The nanobody studied here covers a helical surface of FlaF, a flagellar biosynthesis regulator from Pseudomonadota, where exposed hydrophobic side chains lie among charged and polar ones. Every structure and every statement about binding below comes from computation, and none from measurement.

The target sequence, which may be one domain of the protein: MEKETLTGRDLEASVLLKAAQKLFEARHRLASEKDVSALDEALRYNQRIWTLFQSELGEPTNPLPQPIKENLLALIGFIDRRTFALMSDPSPARIDVLIEINRNIASGLQARSGPVLAQETSG

The starting nanobody: QVQLQESGGGLVQAGGSLRLSCAGSGRSLGDLSLAWFRQAPGKEREFVSSILRGSSVTVYRDSVKGRFTIARDNAANAVYLQMNSLKPEDTAVYYCAALDYSVMRVYWGQGTQVTVSS

Computed backbone of the complex, before any changes:
């Protein structure tokens, strides 16, 4: 009976989509008003989610195939690199990449078969 | 607050190696994402490599893959950049950085000069 708030694939997808929405709103305020105040909150929310996923991937009992785990960990590393870049030099284009990642992963979770494919990015 | 101090830079011939060190103080680096950046004269600062918080996952700029290796040493509270097969285009000031998500700040070291002579 002791369930965390991030349980099940639907819950994981919903928090990723919420993070994408927060990033989208932050992108809009940056682009139209040069206002960075929403970006810090959006990045913090996004990183909290991906840190939880990183912890889940590290659990010995995680049933995902090892190649999938490795691809997801590489994606988390890319997200981290992009977050470094955004905190130093905010840019709508860099925000767009994070939005796309979250939406693609959420879509895979909702599909149920092969929910996560590593997104190879040319960077 | 975290303070970062780089060391290990210097002059080296092309093809040579250097190992940069970045020591952290004020707080453990083990829970932070850590990165190396570099800046050549007249150019923008560019990403070199990073290691993800709480893991061994690493990311590299394409031009340094296979030549540079980032490593975390939690016992020494440090991060290293082993640079092999150095080229003149690697000449830059190298900066250590730590990303602190609790306050959404990037902390920077002072930088260490790497000069690769042909």
């Amino acid at each position: 009976m002791e369930k965390e708030t991030l349980t099940g694939r639907d819950l994981e997808a919903s928090v990723l989509l919420k993070a994408a929405q927060k990033l989208f709103e932050a992108r809009h305020r940056l682009a139209s008003e040069k206002d960075v105040s929403a970006l810090d909150e959006a990045l913090r929310y996004n990183q909290r989610i991906w840190t939880l996923f990183q912890s889940e991937l590290g659990e010995p009992t995680n049933p995902l195939p090892q190649p999938i785990k490795e691809n997801l960990l590489a994606l988390i590393g890319f997200i981290d690199r992009r977050t470094f870049a955004l905190m130093s030099d905010p840019s709508p284009a860099r925000i767009d990449v994070l939005i796309e990642i979250n939406r693609n992963i959420a879509s895979g979770l909702q599909a149920r078969s092969g929910p996560v494919l590593a997104q190879e990015t040319s960077g | 607050q975290v303070q970062l101090q780089e060391s290990g830079g210097g002059l080296v011939q092309a093809g040579g190696s250097l190992r940069l060190s970045c020591a952290g103080s004020g707080r453990s680096l083990g829970d932070l994402s850590l990165a190396w950046f570099r800046q050549a004269p007249g150019k923008e600062r560019e990403f070199v490599s990073s290691i993800l918080r709480g893991s061994s996952v690493t990311v590299y700029r394409d031009s340094v893959k296979g030549r540079f290796t980032i490593a975390r040493d939690n016992a020494a509270n440090a991060v290293y950049l082993q640079m092999n097969s150095l080229k003149p285009e690697d000449t830059a000031v190298y900066y250590c950085a730590a990303l602190d998500y609790s306050v959404m700040r990037v902390y920077w070291g002072q930088g260490t000069q790497v000069t690769v002579s042909s």

Residues are numbered sequentially along each chain, not by an antibody scheme. At the start, the binder's Ser33, Ala35, Phe37, Ala97, Leu99 and Val106 surround the target's Phe84. CDR2 lies across the target's Gln54, Leu73, Ile76 and Gly77, while CDR3 reaches Asp40, Leu43, Arg44 and Met87. Each trial alters the template, meaning the best design so far.

## Positions 53 and 55

What happens when CDR2 takes Arg53→Asn and Ser55→Tyr? Computed binding goes down. In the template, Arg53 makes a backbone hydrogen bond to the target's Gln54, which Ser55 only grazes. Asparagine could in principle keep a backbone bond, and tyrosine may be too bulky for this turn. The variant cannot be placed reliably on the target, however, so the cause stays open. The template is unchanged.

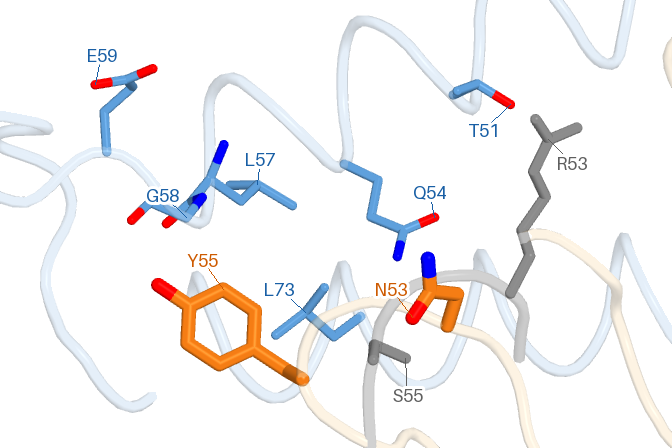
Arg53→Asn and Ser55→Tyr are laid onto the template's pose near the target's Thr51 and Gln54, with old side chains gray, new ones orange and target residues blue. In every panel, a dashed line is a polar contact in that particular model; the text goes by what most predictions agree on, which may be fewer bonds.

## Positions 57 and 104

How does the binder fare with Val57→Tyr in CDR2 and Met104→Lys in CDR3? It is a far poorer predicted binder, and both are dropped. Val57 rests against the target's Leu73, and Met104 lies among Asp40, Leu43, Arg44 and Met87. Lysine might pair with Asp40, but it also brings positive charge toward Arg44 and hydrophobic neighbours. No dependable pose emerges, and the larger tyrosine could equally be responsible.

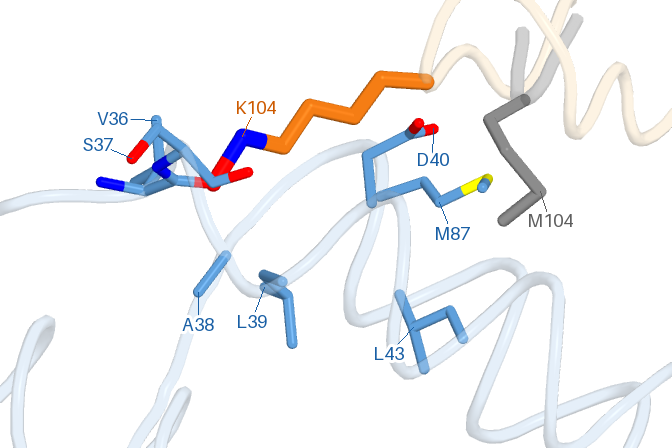
Met104→Lys is shown with the target's Asp40, Leu43 and Met87.

## Position 50

What does Ser50→Asn do in CDR2? Computed binding goes up. The serine has no consistent partner, whereas asparagine hydrogen-bonds to the target's Asp80 and to the backbone of Gly77. Its longer side chain and amide probably bridge a gap that serine cannot, helped by a glycine that leaves the helix backbone accessible.

Elsewhere, the binder's Leu52 gains contact with Gly77 and Ser55 bonds to Gln54, while Leu99 loses Met87. Asn50 joins the template.

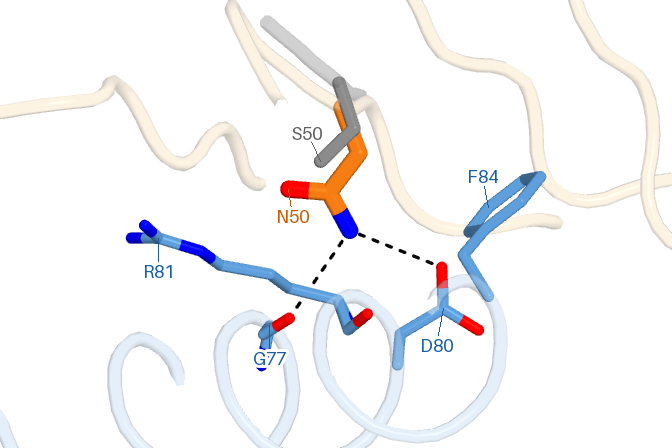
Ser50→Asn is shown with the target's Gly77, Asp80, Arg81 and Phe84.

## Position 101

What follows from Tyr101→Leu in CDR3? The variant is a poorer predicted binder. Tyr101 lies against the target's Gln47 and Thr83, hydrogen-bonds to Asp80 and makes a backbone bond to Arg44. Leucine keeps the contact with Gln47 and Thr83 and adds Met87, but the hydrogen bonds disappear. Extra hydrophobic contact apparently does not make up for them, so tyrosine stays.

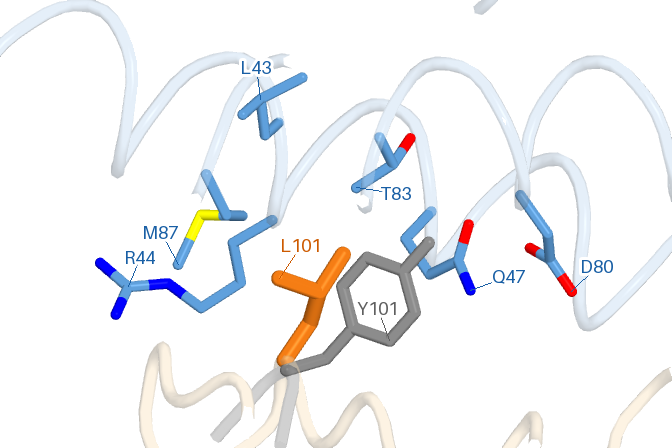
Tyr101→Leu is shown with the target's Arg44, Gln47, Asp80, Thr83 and Met87.

## Positions 105 and 106

Where do Arg105→Phe and Val106→Pro in CDR3 lead? Computed binding falls steeply, and the template stands. Arg105 merely brushes the target's Met87, while Val106 sits against both Phe84 and Met87. Proline restricts the backbone and removes its amide hydrogen, which could distort the loop. With the variant's pose uncertain, that effect cannot be separated from the phenylalanine's.

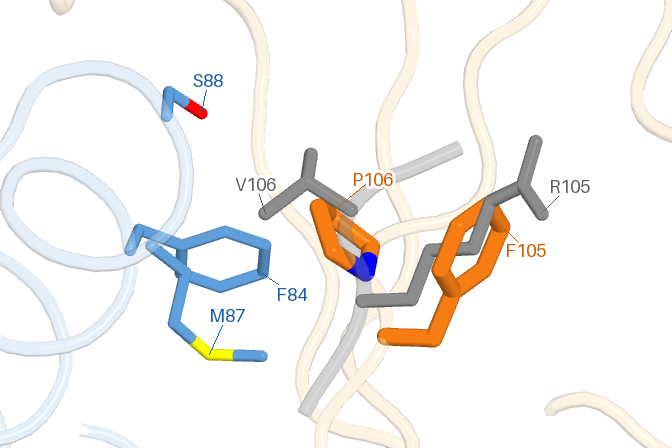
Val106→Pro and Arg105→Phe are shown with the target's Phe84, Met87 and Ser88.

## Position 33

What is the effect of Ser33→Gly in CDR1? The result is a much poorer predicted binder. Ser33 hydrogen-bonds to the target's Asp80 and touches Phe84. Glycine has no side chain for either job and makes the backbone more flexible. Although the variant yields no trustworthy pose, this lone substitution suggests that the small hydroxyl side chain matters. Serine is kept.

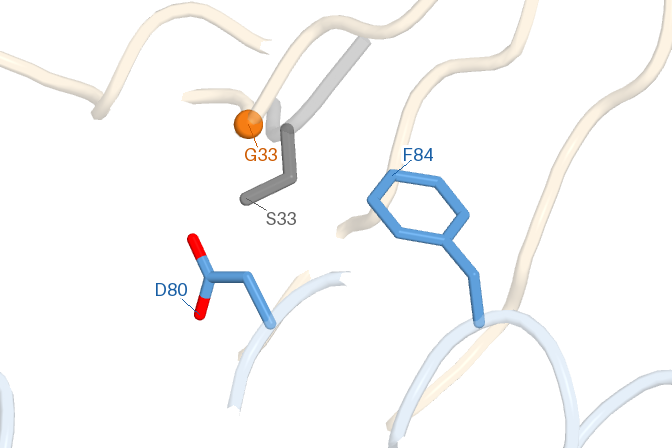
Ser33→Gly is shown with the target's Asp80 and Phe84.

## Positions 50 and 97

What comes of Asn50→Val in CDR2 together with Ala97→Ser in CDR3? Computed binding goes down sharply. Valine cannot make the side-chain hydrogen bonds that Asn50 offers the target's Gly77 and Asp80, and serine puts a polar group where Ala97 meets the Phe84 ring. Either mismatch could explain the result, and the variant's position is too uncertain to decide between them. Neither is retained.

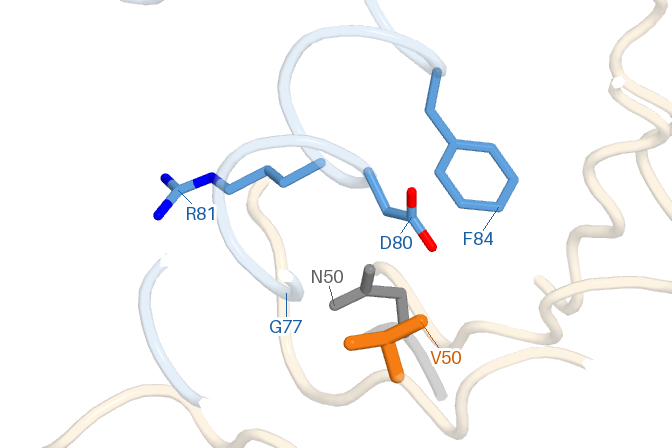
Asn50→Val is shown with the target's Gly77, Asp80, Arg81 and Phe84.

## Positions 102 and 104

How does CDR3 respond to Ser102→Asp and Met104→Phe? The nanobody becomes a far poorer predicted binder, so the template holds. Asp102 preserves the serine's backbone bond to the target's Arg44, but no salt bridge appears. Phe104 keeps Leu43, Arg44 and Met87, exchanging Asp40 for Thr83.

The binder's Leu99 regains Met87 and Tyr101 bonds to Gln47, while Leu52 loses Gly77 and Ser55 loses its bond to Gln54. These exchanges hardly explain so large a fall. An unpaired charge or a rigid ring in place of flexible methionine may contribute.

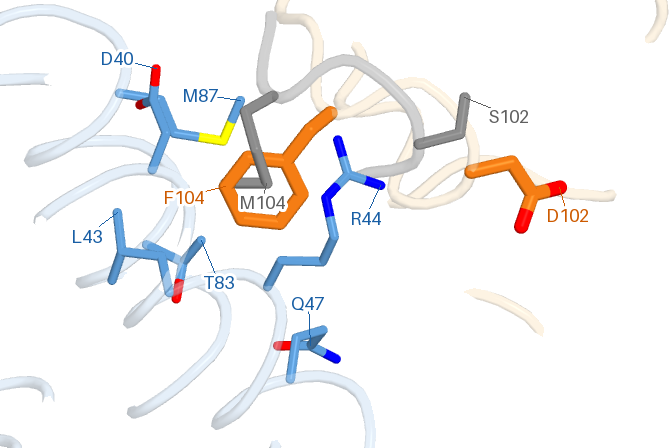
Met104→Phe and Ser102→Asp are shown with the target's Asp40, Leu43, Arg44, Thr83 and Met87.

## Positions 53 and 99

What if Arg53→Ser in CDR2 accompanies Leu99→Trp in CDR3? Computed binding drops a long way, and both are discarded. In the current template, Arg53 hydrogen-bonds to the target's Thr51, and Leu99 fits against Thr83 and Phe84. Serine may be too short for the first role and tryptophan too large for the second. Both ideas remain conjecture, since the model settles on no clear arrangement.

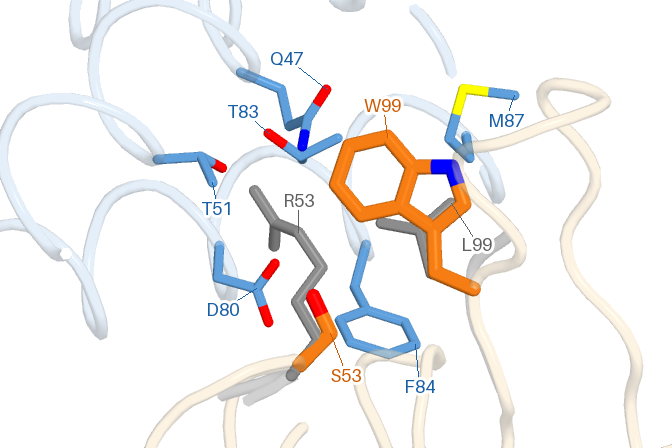
Leu99→Trp and Arg53→Ser are laid onto the template's pose near the target's Thr51, Thr83 and Phe84.

## Positions 105 and 106 again

What do Arg105→Lys and Val106→Leu bring to CDR3? They give a better predicted binder. Lys105, like the arginine, only skims the target's Met87. Leu106 keeps Phe84 and Met87 and extends to Ser88, so a longer aliphatic side chain plausibly covers this patch more fully. Neither substitution is tested alone, however, so the credit belongs to the pair.

The binder's Leu99 recovers Met87, and Tyr101 gains a bond to Gln47 while losing its backbone bond to Arg44. The Leu52 contact with Gly77 and the Ser55 bond to Gln54 also go. Most of these shifts occurred with Asp102 and Phe104 too, so they are a weak explanation for the gain. Lys105 and Leu106 enter the template.

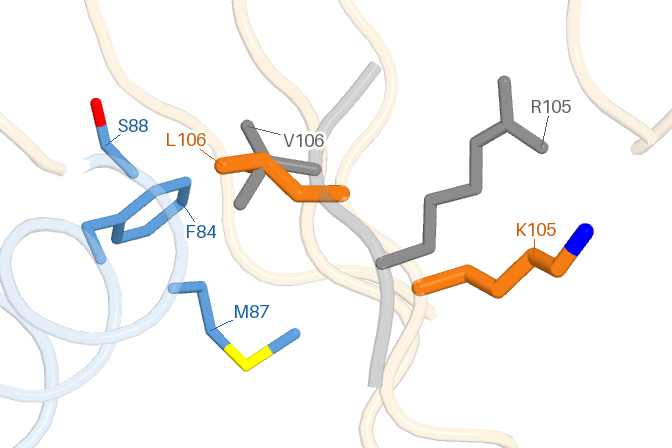
Val106→Leu and Arg105→Lys are shown with the target's Phe84, Met87 and Ser88.

## Position 104

What does Met104→Ile do by itself in CDR3? Computed binding goes far down. Methionine threads among the target's Asp40, Leu43, Arg44 and Met87, while the isoleucine variant has no reliable placement. Isoleucine is also hydrophobic, but it is shorter and branches next to the backbone. Reach and flexibility therefore seem important here, a reading consistent with the phenylalanine variant, while the lysine variant had those traits but added charge. Methionine remains.

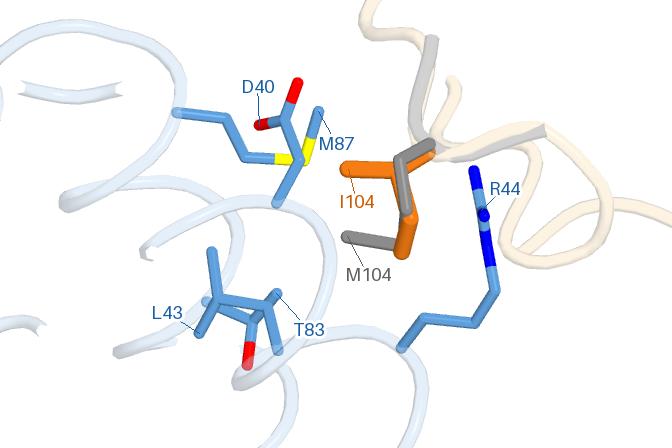
Met104→Ile is shown with the target's Asp40, Leu43, Arg44 and Met87.

## Positions 52 and 57

How do Leu52→Phe and Val57→Pro play out in CDR2? The design is a poorer predicted binder and is set aside. Phe52 keeps the leucine's contacts with the target's Gln54, Ile76 and Asp80 and adds Thr51. Pro57 meets Ile76 in place of Leu73, and the binder's Tyr101 loses its bond to Gln47. The added ring contact may not repay those losses, or proline may strain the loop.

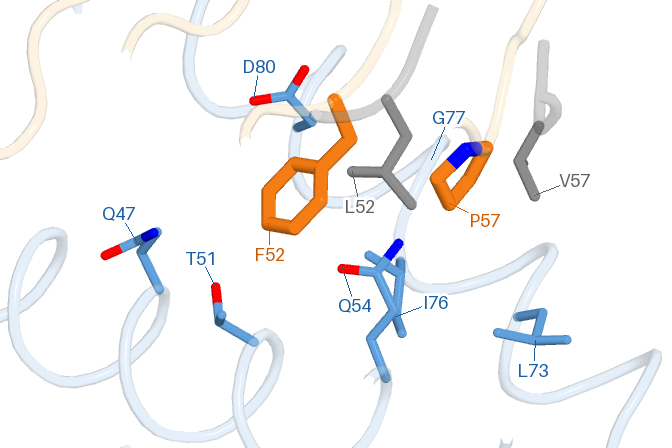
Leu52→Phe and Val57→Pro are shown with the target's Thr51, Gln54, Leu73, Ile76 and Asp80.

## Positions 101 and 106

What happens with Tyr101→Phe and Leu106→Tyr in CDR3? Computed binding declines sharply, leaving the template as it is. Phenylalanine lacks the hydroxyl available to Tyr101, which bonds to the target's Gln47 and Asp80. Tyrosine may also crowd the place where Leu106 meets Phe84, Met87 and Ser88. Without a credible pose, neither effect can be singled out.

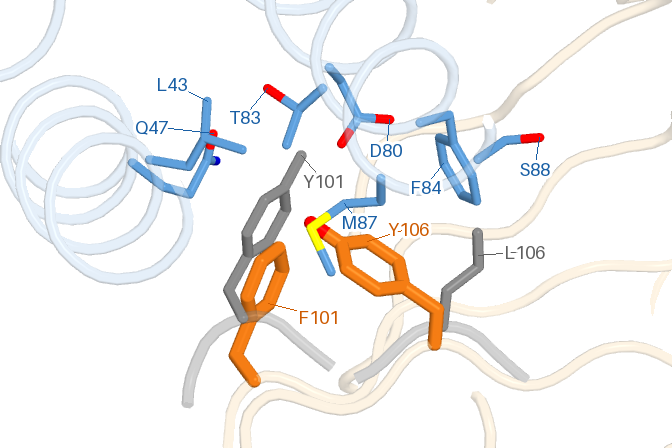
Tyr101→Phe and Leu106→Tyr are laid onto the template's pose near the target's Gln47, Asp80, Phe84, Met87 and Ser88.

## Positions 52 and 101

And what of Leu52→Arg in CDR2 with Tyr101→Phe in CDR3? This is a much poorer predicted binder, and the pair is not adopted. Arg52 keeps the leucine's contacts, hydrogen-bonds to the target's Gln47, Thr51 and Gln54, and forms a salt bridge with Asp80. Phe101 touches Gln47 and Asp80 but bonds to neither and leaves Thr83. The binder's Asn50 also loses its bond to Asp80, and Leu99 loses Met87.

The new salt bridge may come at the expense of a better-fitting network around Asp80. That would agree with the declines in the other variants lacking Tyr101, although the arginine's own effect is not isolated.

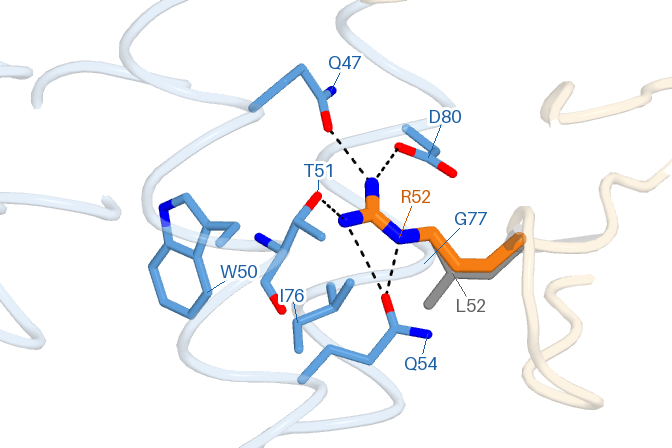
Leu52→Arg is shown with the target's Gln47, Thr51, Gln54, Ile76 and Asp80.

## Position 33 again

How does Ser33→Tyr fare in CDR1? Computed binding goes down steeply, and serine stays. Tyrosine has a hydroxyl too, but carries it at the end of a large ring, probably too far out for the space serine occupies between the target's Asp80 and Phe84. The variant's pose is unresolved. Together with the glycine result, this suggests a site that needs a side chain both small and polar.

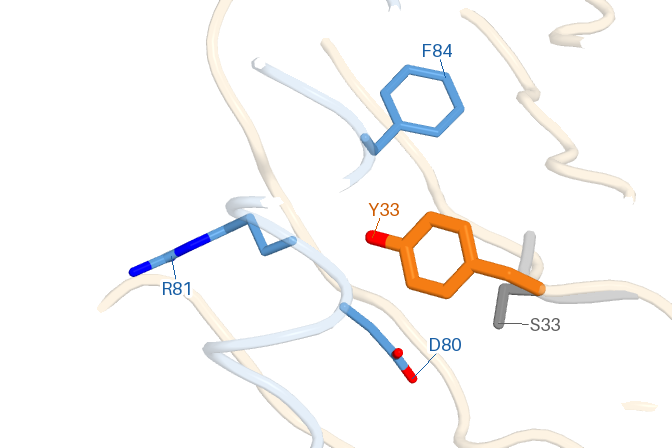
Ser33→Tyr is shown with the target's Asp80, Arg81 and Phe84.

## What the target wants

The best design carries Ser50→Asn, Arg105→Lys and Val106→Leu. It is a far better predicted binder than the start, although confidence in its modelled interface is only moderate.

Its sequence: QVQLQESGGGLVQAGGSLRLSCAGSGRSLGDLSLAWFRQAPGKEREFVSNILRGSSVTVYRDSVKGRFTIARDNAANAVYLQMNSLKPEDTAVYYCAALDYSVMKLYWGQGTQVTVSS

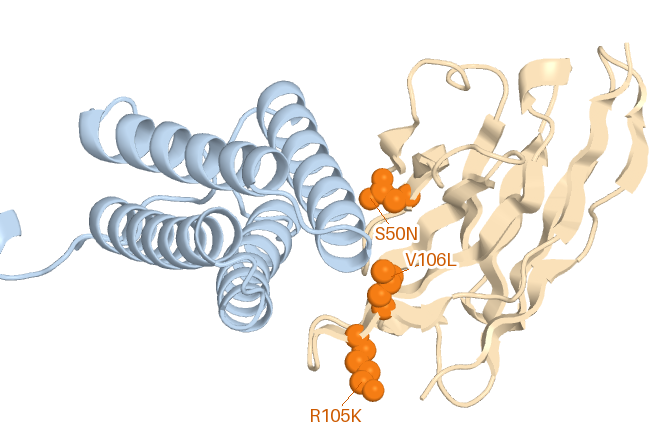
The final complex is shown with the target pale blue, the binder pale orange and the side chains that differ from the start as orange spheres.

The predictions favor neutral hydrogen-bond donors around the target's Asp80: a small serine at binder position 33, an asparagine at 50 that also reaches the Gly77 backbone, and a tyrosine at 101 that also engages Gln47.

Around the target's Phe84 and Met87, they favor fitted hydrophobic contact from the binder's Ala35, Phe37, Ala97, Leu99 and Leu106, the last tested alongside Lys105. Position 104 appears to need methionine's flexible, uncharged chain to lie between Leu43, Arg44 and Met87. In CDR2, Leu52 and Val57 cover the target's Ile76 and Leu73, with Arg53 supplying a nearby hydrogen bond.

The clearest things to avoid, each predicted from a single substitution, are glycine or tyrosine at 33, leucine at 101 and isoleucine at 104. New aromatic rings and prolines also accompany poorer computed binding, mostly in pairs that leave the cause uncertain. On this surface, the predictions favor preserving the hydrogen bonds to Asp80 over adding bulk or a salt bridge that displaces them.